We start with a 67-residue minibinder that lays three helices against peptidyl-tRNA hydrolase.

The target sequence is: MIKMVIVVRSDIKMGKGKIAAQVAHAAVTLVVSIINSNNLRWKEWLNEWLHQGQPKIIVKVNSLDEIISRAKKAETMNLPFSIIEDAGKTQLEPGTITCLGIGPAPENLVDSITGDLKLL

The starting binder is: RIRIVTERDLIRALYEISNLDGLIERFARAADRAARGDDDDAIRELARVERELIRAFLDEDGFADLN

A model of the two together, with the target as the first chain:
């Protein structure tokens, strides 16, 4: 099965609506990134994901270091990923990283990166 | 290189690479409305528009024609 996972920072203050917006932003960013790539495998996974109903899982971490660590693992595994930065409409510093999107990719590969993380 | 993206960068890219201006505007408005509060209707609308935008974008690119 193919899925997308969004890893949200829970150590920063965001209401559920703000989180929803960042998650939506991450999902669309991943799709655009894959289409603009030359990676046929990623495009095959994206097509499968679309036909499986765009399954998306939201999980959380407690630090920026965790975001960076999980992103580096996705990069090493040659999986699609994107890090999302807040535009500065919050009380946070401009450029605050809020979440990491991974996939769409085979469930077993995504789980090797995020399977230990709690649901949001 | 790790790519970091803002909403403004994404919206700009969508306008540049697709012909879905109306749907892009709906997505941007839905995201802004959802971000302003904990309105469940706004959050559901955002989820709906997101899925519609993704499907429309992939259809425009000819991606689904693989079979």
């Amino acid at each position: 099965m193919i899925k997308m996972v969004i890893v949200v920072r829970s150590d920063i203050k965001m209401g559920k609506g703000k989180i929803a917006a960042q998650v939506a932003h991450a999902a669309v960013t991943l799709v655009v990134s894959i289409i603009n790539s030359n990676n046929l495998r990623w495009k095959e996974w994206l097509n499968e994901w679309l036909h499986q109903g765009q399954p998306k899982i939201i999980v959380k971490v407690n630090s920026l270091d965790e975001i960076i660590s999980r992103a580096k693992k996705a990069e090493t595994m040659n999986l699609p990923f994107s890090i999302i930065e807040d535009a500065g409409k919050t009380q946070l510093e401009p450029g605050t990283i809020t979440c990491l999107g991974i996939g769409p990719a085979p469930e077993n590969l995504v789980d090797s990166i995020t399977g230990d993380l709690k649901l949001l | 290189r790790i790519r970091i993206v803002t909403e403004r960068d994404l919206i700009r890219a969508l306008y540049e690479i697709s012909n879905l201006d109306g749907l892009i505007e709906r997505f941007a408005r839905a995201a802004d409305r959802a971000a302003r509060g904990d309105d469940d209707d706004a959050i559901r609308e955002l989820a709906r528009v997101e899925r519609e935008l993704i499907r429309a974008f992939l259809d425009e690119d000819g991606f689904a024609d693989l079979n």

The binder's third helix supplies much of the interface, running Ile43, Leu46, Leu53, Ile54, Phe57 and Leu58 along a mostly nonpolar target surface that includes Ala20, Ala24, Val28, Val31 and Ile35. Its Asp40 and Glu50 form salt bridges with target Lys16 and Lys56. The other two helices add Leu10, Leu14 and Phe27, while the N-terminal tail pairs its backbone with a target strand at Ile83 and Glu85.

In each round we compare a variant with the best design so far, the reference, and every swap is in the binder. All the structures and changes in binding are computed, not measured.

Round 1 tries L46M, which is predicted to weaken binding severely. Leu46, on the third helix, rests on target Ala20, Ala21 and Ala24. Such a shallow patch may suit a compact, branched leucine better than a longer, flexible methionine, but the variant cannot be placed reliably, so its contacts are unknown.

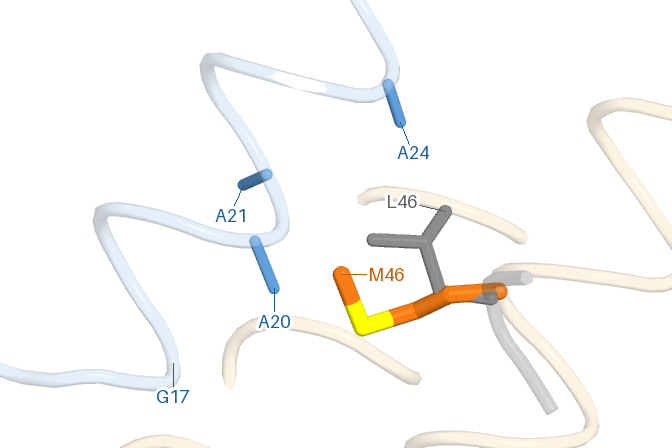
L46M is laid onto the earlier pose by target Gly17, Ala20, Ala21 and Ala24, with the old side chain gray, the new one orange and target residues blue. The close-ups each come from a single predicted structure, whose polar contacts are dashed; a bond that most other predictions lack is treated as absent in the text.

Next comes L14Y+D61I, and the pair is far inferior by the score. On the first helix, Tyr14 keeps leucine's contacts with target Val28 and Val32 and adds a hydrogen bond to the backbone of His25. On the third, Ile61 meets target Ile35 as the aspartate did. However, binder Leu10 shifts from target Val28 to Thr29, and binder Phe57 loses target Val31. The tyrosine may be crowding its neighbours, though we cannot separate the two swaps.

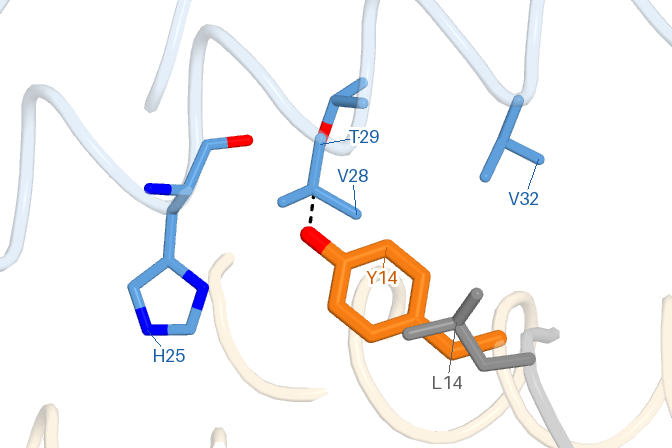
L14Y is shown with target His25, Val28, Thr29 and Val32.

In round 3, G37S is predicted to stabilize the complex. This position, in the loop before the third helix, only grazes target Gly17 with either residue. Elsewhere, binder Ile4 picks up target Ile97, and binder Ile17 reaches target Val32. Serine allows fewer backbone conformations than glycine, so it may help by steadying the loop. This variant becomes the reference.

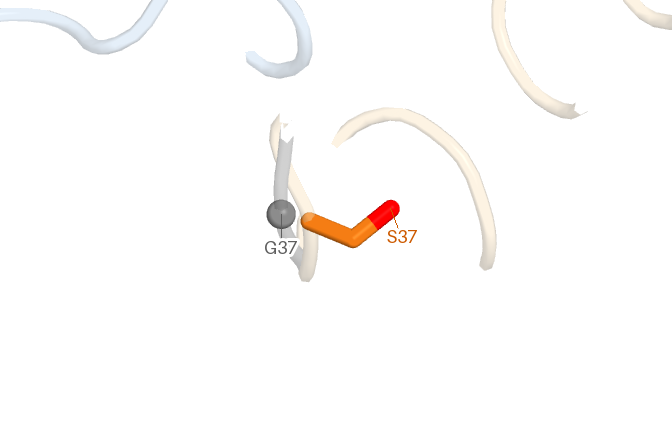
G37S is shown with no target residue near enough to draw.

With N67Y, predicted binding stays about the same. The binder's C-terminal asparagine only brushes target Asn47 and His51, whereas tyrosine settles against Asn47; binder Ile4 meanwhile loses target Ile97. A contact made by a presumably mobile chain end may be worth little, and we keep Asn67.

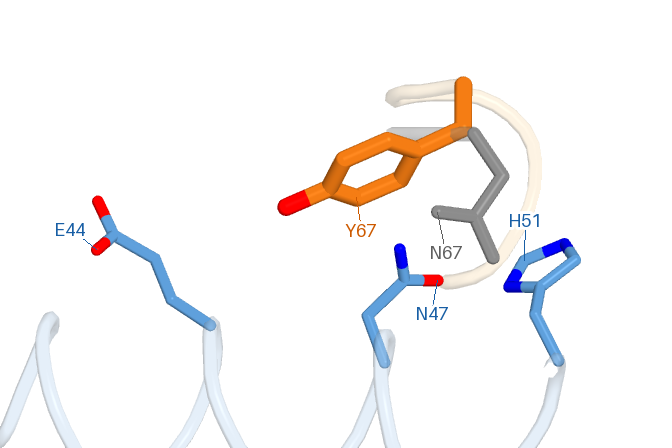
N67Y appears beside target Glu44, Asn47 and His51.

Round 5 brings E7L, which is predicted to be tolerated, without gain. At the start of the first helix, both side chains lie against target His25. The leucine variant adds a backbone hydrogen bond there and loses the contact between binder Ile4 and target Ile97. The negative charge seems dispensable, and the reference stands.

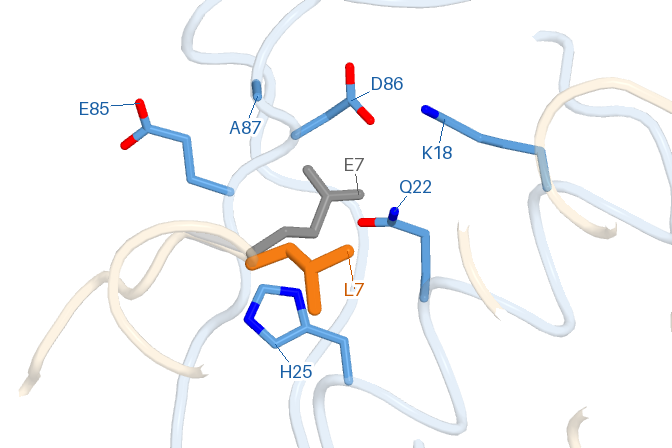
E7L is shown among target Lys18, Gln22, His25, Glu85, Asp86 and Ala87.

The swap L66I comes out level with the reference by the score. In the C-terminal tail, Leu66 leans on target Asn47, while isoleucine merely skims His51. That packing apparently contributes little, and the swap is not carried forward.

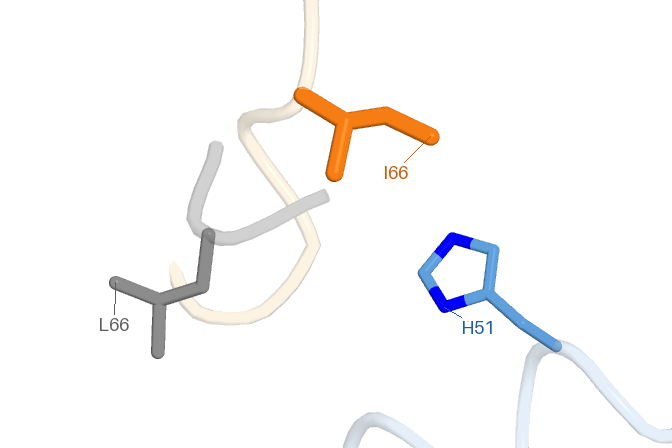
L66I is shown near target His51, with the old binder laid onto the new pose.

Round 7 combines I2E+F63I, and we expect a stronger binder. Ile2 lay on target Phe81 and Ile83, but glutamate finds no lasting partner. The N-terminal tail rearranges, with its Ile4 leaving target Ile83, Glu85 and Ile97 for Thr29 and Val32. In the other tail, Ile63 retains phenylalanine's contacts with target Ile35, Lys43, Leu46 and Asn47, and adds a backbone hydrogen bond to Asn47. Either the repositioned Ile4 or a closer fit of the smaller residue at 63 could explain the gain. Both swaps enter the reference.

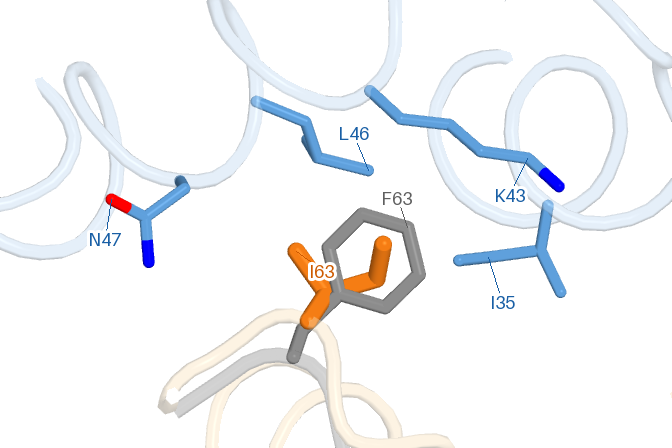
F63I is shown against target Ile35, Lys43, Leu46 and Asn47.

Now take F57L+D61H, which is predicted to strengthen binding. Both positions lie late in the third helix. Phe57 pressed on target Val31, Val32 and Ile35, while leucine makes only glancing contact, and His61 keeps aspartate's place on target Ile35. Binder Ile17 now reaches that residue too, although binder Ile63 loses it and binder Leu58 loses target Val31. Less bulk may let the helices settle, or removing a charge beside a nonpolar surface may help. We carry both swaps forward without knowing which matters.

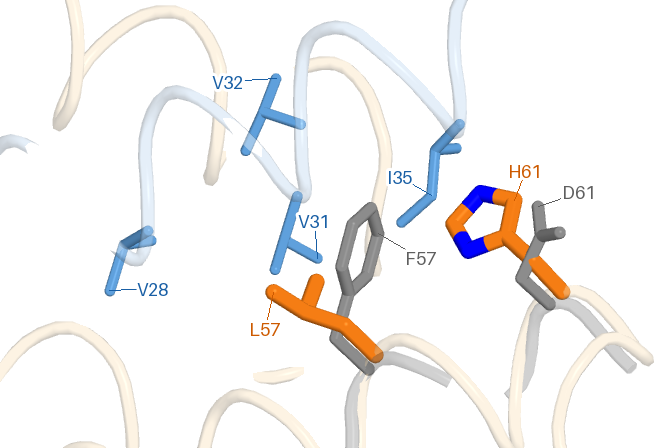
F57L+D61H is shown with target Val28, Val31, Val32 and Ile35.

In round 9, I54Y is predicted to destabilize the complex. Ile54, in the middle of the third helix, fits among target Val28, Val31, Trp49 and Gln54. Tyrosine touches all of these and Ala27 as well, while binder Ile4 swings back to the target strand. The site probably accommodates an aliphatic side chain better than a long ring with a polar tip, despite the added contact. Ile54 stays.

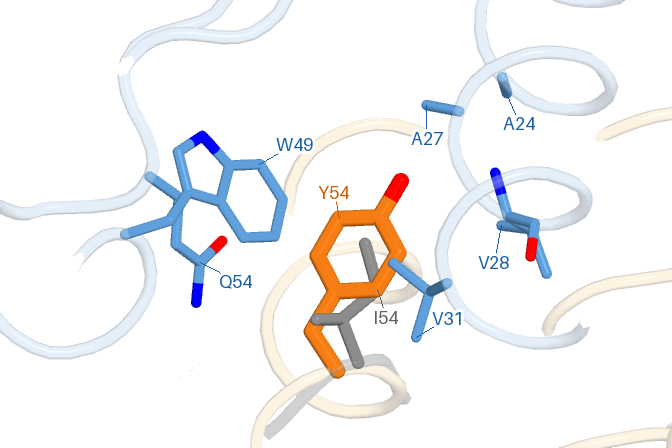
I54Y is shown amid target Ala24, Ala27, Val28, Val31, Trp49 and Gln54.

For H61Q, the prediction is essentially no change. Glutamine lies against target Ile35 just as histidine does, which suggests that this end of the third helix has no particular need for the ring. The reference retains His61.

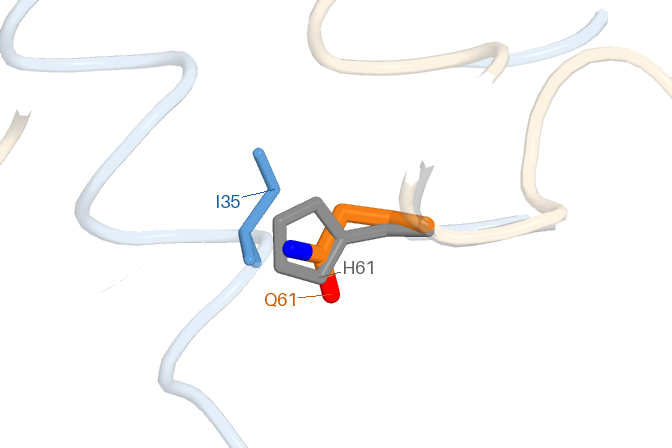
H61Q appears next to target Ile35.

Round 11 tests R1D, and the charge reversal is predicted to be neutral. The binder's first residue goes from faint contact with target Asn36 and Ser37 to no consistent contact. Binder Ile4 again returns to the target strand, so that movement need not carry a penalty and is a poor guide to the outcome. We keep Arg1.

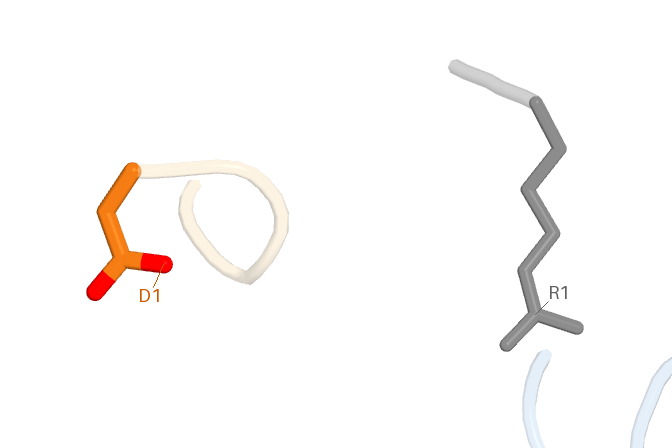
R1D is shown with the old binder laid onto the new pose and no target residue within drawing range.

L10R+A13S gives what is expected to be a weaker binder. On the first helix, Leu10 covers target His25, Val28 and Thr29. Arginine makes a hydrogen bond to His25 but gives up Val28, and binder Ile4 moves to the strand. Position 13 hardly reaches target Val32 before or after. Trading nonpolar packing for a charged group is a plausible cost, though serine also favors helices less than alanine does. Neither swap is kept.

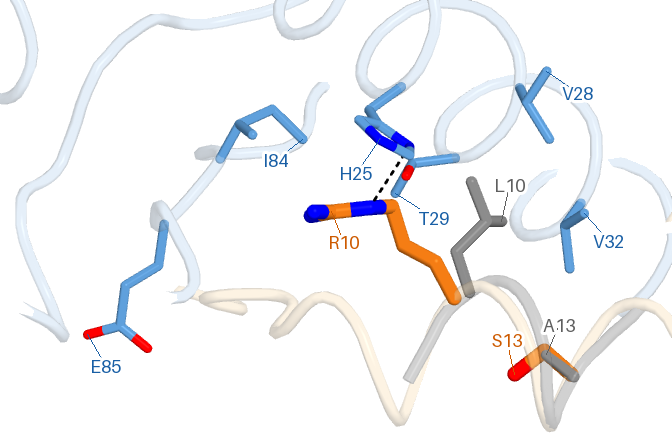
L10R+A13S is shown with target His25, Val28, Thr29, Val32, Ile84 and Glu85.

Round 13, F27Y+A64S, roughly ties with the reference by the score. On the second helix, Tyr27 preserves the ring's packing against target Ala24 and Val28 and adds hydrogen bonds to the Ala24 backbone and to His25. In the binder's tail, Ser64 holds a backbone hydrogen bond to target His51, but positions 63 and 64 both lose theirs to target Asn47. Gains and losses may cancel, or the new bonds may simply replace bonds to water. The reference is unchanged.

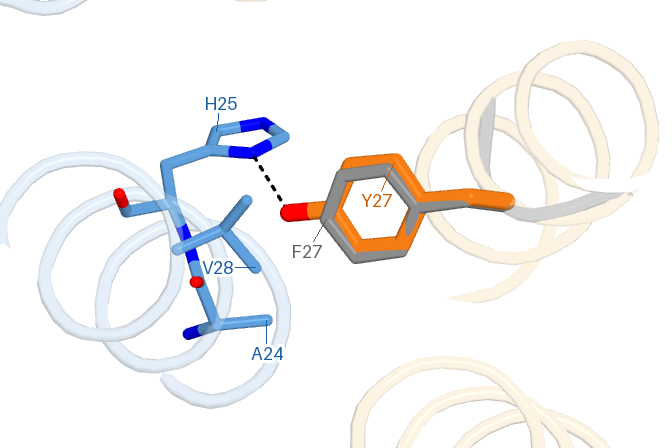
F27Y is shown beside target Ala24, His25 and Val28.

The pairing T6D+A64S is predicted to leave binding much as it was. In the N-terminal tail, Thr6 made a backbone hydrogen bond to target His25. Aspartate instead lies against target Ala87 and Glu85, close to the latter's like charge, and binder Glu7 gains target Ala87 and Lys89. Ser64 loses alanine's backbone bonds to target Asn47 and His51. These peripheral interactions seem exchangeable, and we adopt neither swap.

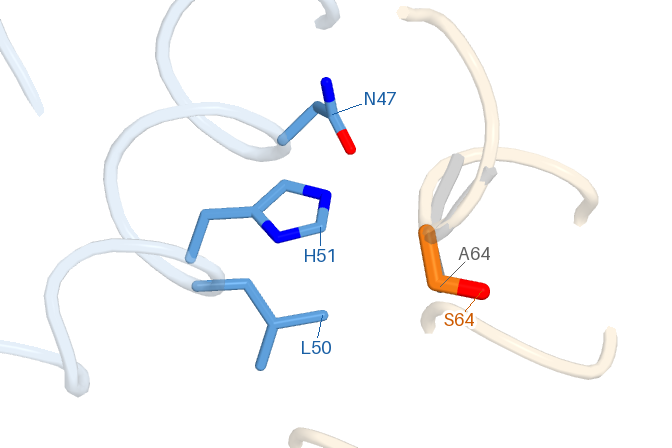
A64S appears with target Asn47, Leu50 and His51.

In round 15, I17L is predicted to be tolerated but no more. Either isomer on the first helix covers target Val32 and Ile35, and binder Ile4 makes its familiar move to the strand. Nonpolar character probably counts for more here than where the side chain branches. Ile17 remains.

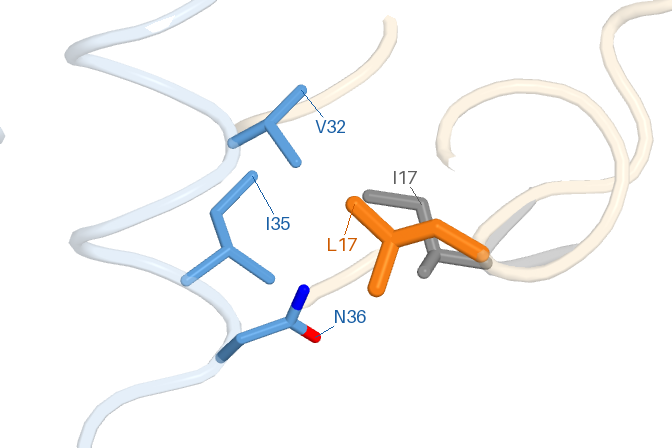
I17L is shown near target Val32, Ile35 and Asn36.

We turn to L58F+I63M, which is predicted to be damaging. Leu58, on the third helix, nestles among target Ile35, Leu46 and Leu50; phenylalanine exchanges Ile35 for Asn47. In the tail, Met63 gains target Ile35 and keeps Lys43, but loses Leu46 and Asn47, including the backbone hydrogen bond. Binder Ile4 also shifts to the strand. The two new side chains effectively trade partners and may fit this corner less snugly, though either could be responsible. Both are dropped.

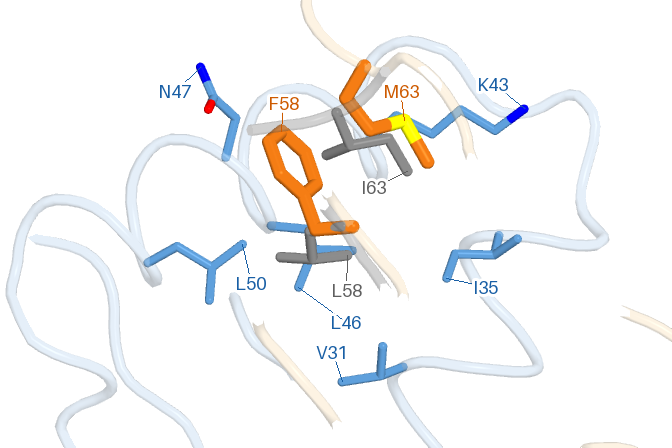
L58F+I63M is shown against target Val31, Ile35, Lys43, Leu46, Asn47 and Leu50.

Round 17 is L10R+A13F, and it is inferior by the score. Arg10 again bonds to target His25 while losing leucine's contact with Val28, and binder Ile4 moves as before. Even phenylalanine at 13 scarcely reaches target Val32. Because the setback recurs with very different residues at 13, arginine is the likelier cause, although it is never tested alone. The reference holds.

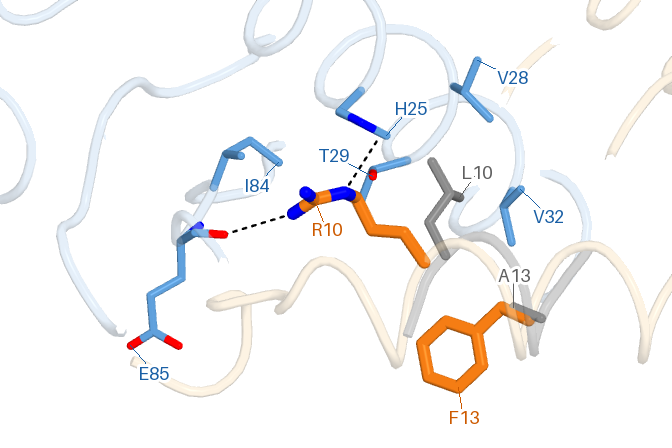
L10R+A13F is shown with target His25, Val28, Thr29, Val32, Ile84 and Glu85.

With I4L+D38N, we expect a binder of similar strength. In the tail, Leu4 takes over isoleucine's contacts with target Thr29 and Val32. In the loop before the third helix, Asn38 still lies on target Gly15 and Lys16 and bonds to the backbone of Gly17, but lacks aspartate's bond to the Lys16 backbone. Binder Ile63 regains target Ile35. The loop appears to manage without the charge, at least in this pairing, and the reference stays as it is.

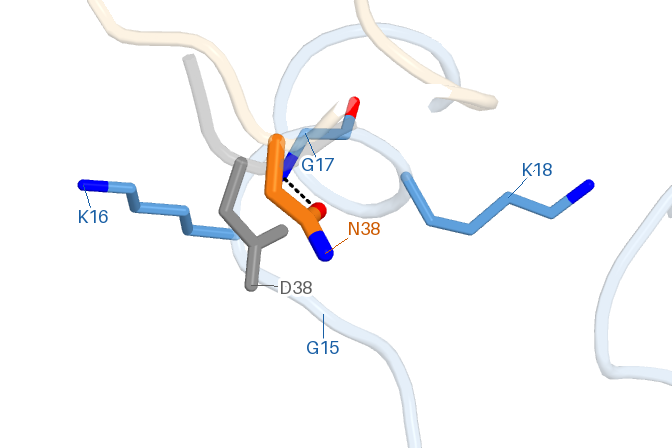
D38N appears beside target Gly15, Lys16, Gly17 and Lys18.

The best design overall is therefore the one from round 8, carrying I2E+G37S+F57L+D61H+F63I. It is far superior to the start by the score, and its interface is modelled with confidence.

Its sequence is: RERIVTERDLIRALYEISNLDGLIERFARAADRAARSDDDDAIRELARVERELIRALLDEHGIADLN

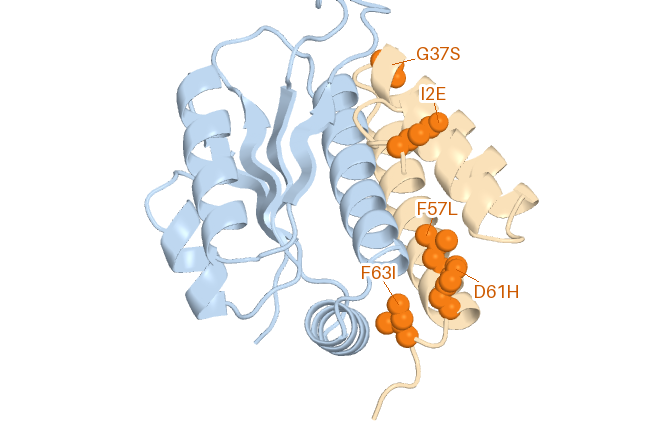
The whole final complex is shown with the target pale blue, the binder pale orange and side chains that differ from the start as orange spheres.

So what does this target want? The predictions favor medium-sized aliphatic side chains along its nonpolar helical face: binder Leu46 on the target's alanine patch, Leu10 beside target Val28, Ile54 by target Val31 and Trp49, and Leu58 with Ile63 around target Leu46. Binder Leu14, an aromatic ring at 27, and isoleucine or leucine at 17 extend that surface. Around it, the modelled salt bridges from binder Asp40 and Glu50 to target Lys16 and Lys56 persist, though no round tests them.

At the binder's margins, the predictions favor serine over glycine at 37, leucine at 57 together with histidine or glutamine at 61, and glutamate at 2 together with isoleucine at 63. Positions 1, 7, 66 and 67 are indifferent to the swaps tried.

They argue against methionine at 46 and tyrosine at 54 and, less certainly because these come in pairs, against arginine at 10, L14Y+D61I and L58F+I63M. Above all, they favor preserving the close nonpolar fit at the centre over adding bulk or charge there, even when that brings an extra contact or hydrogen bond.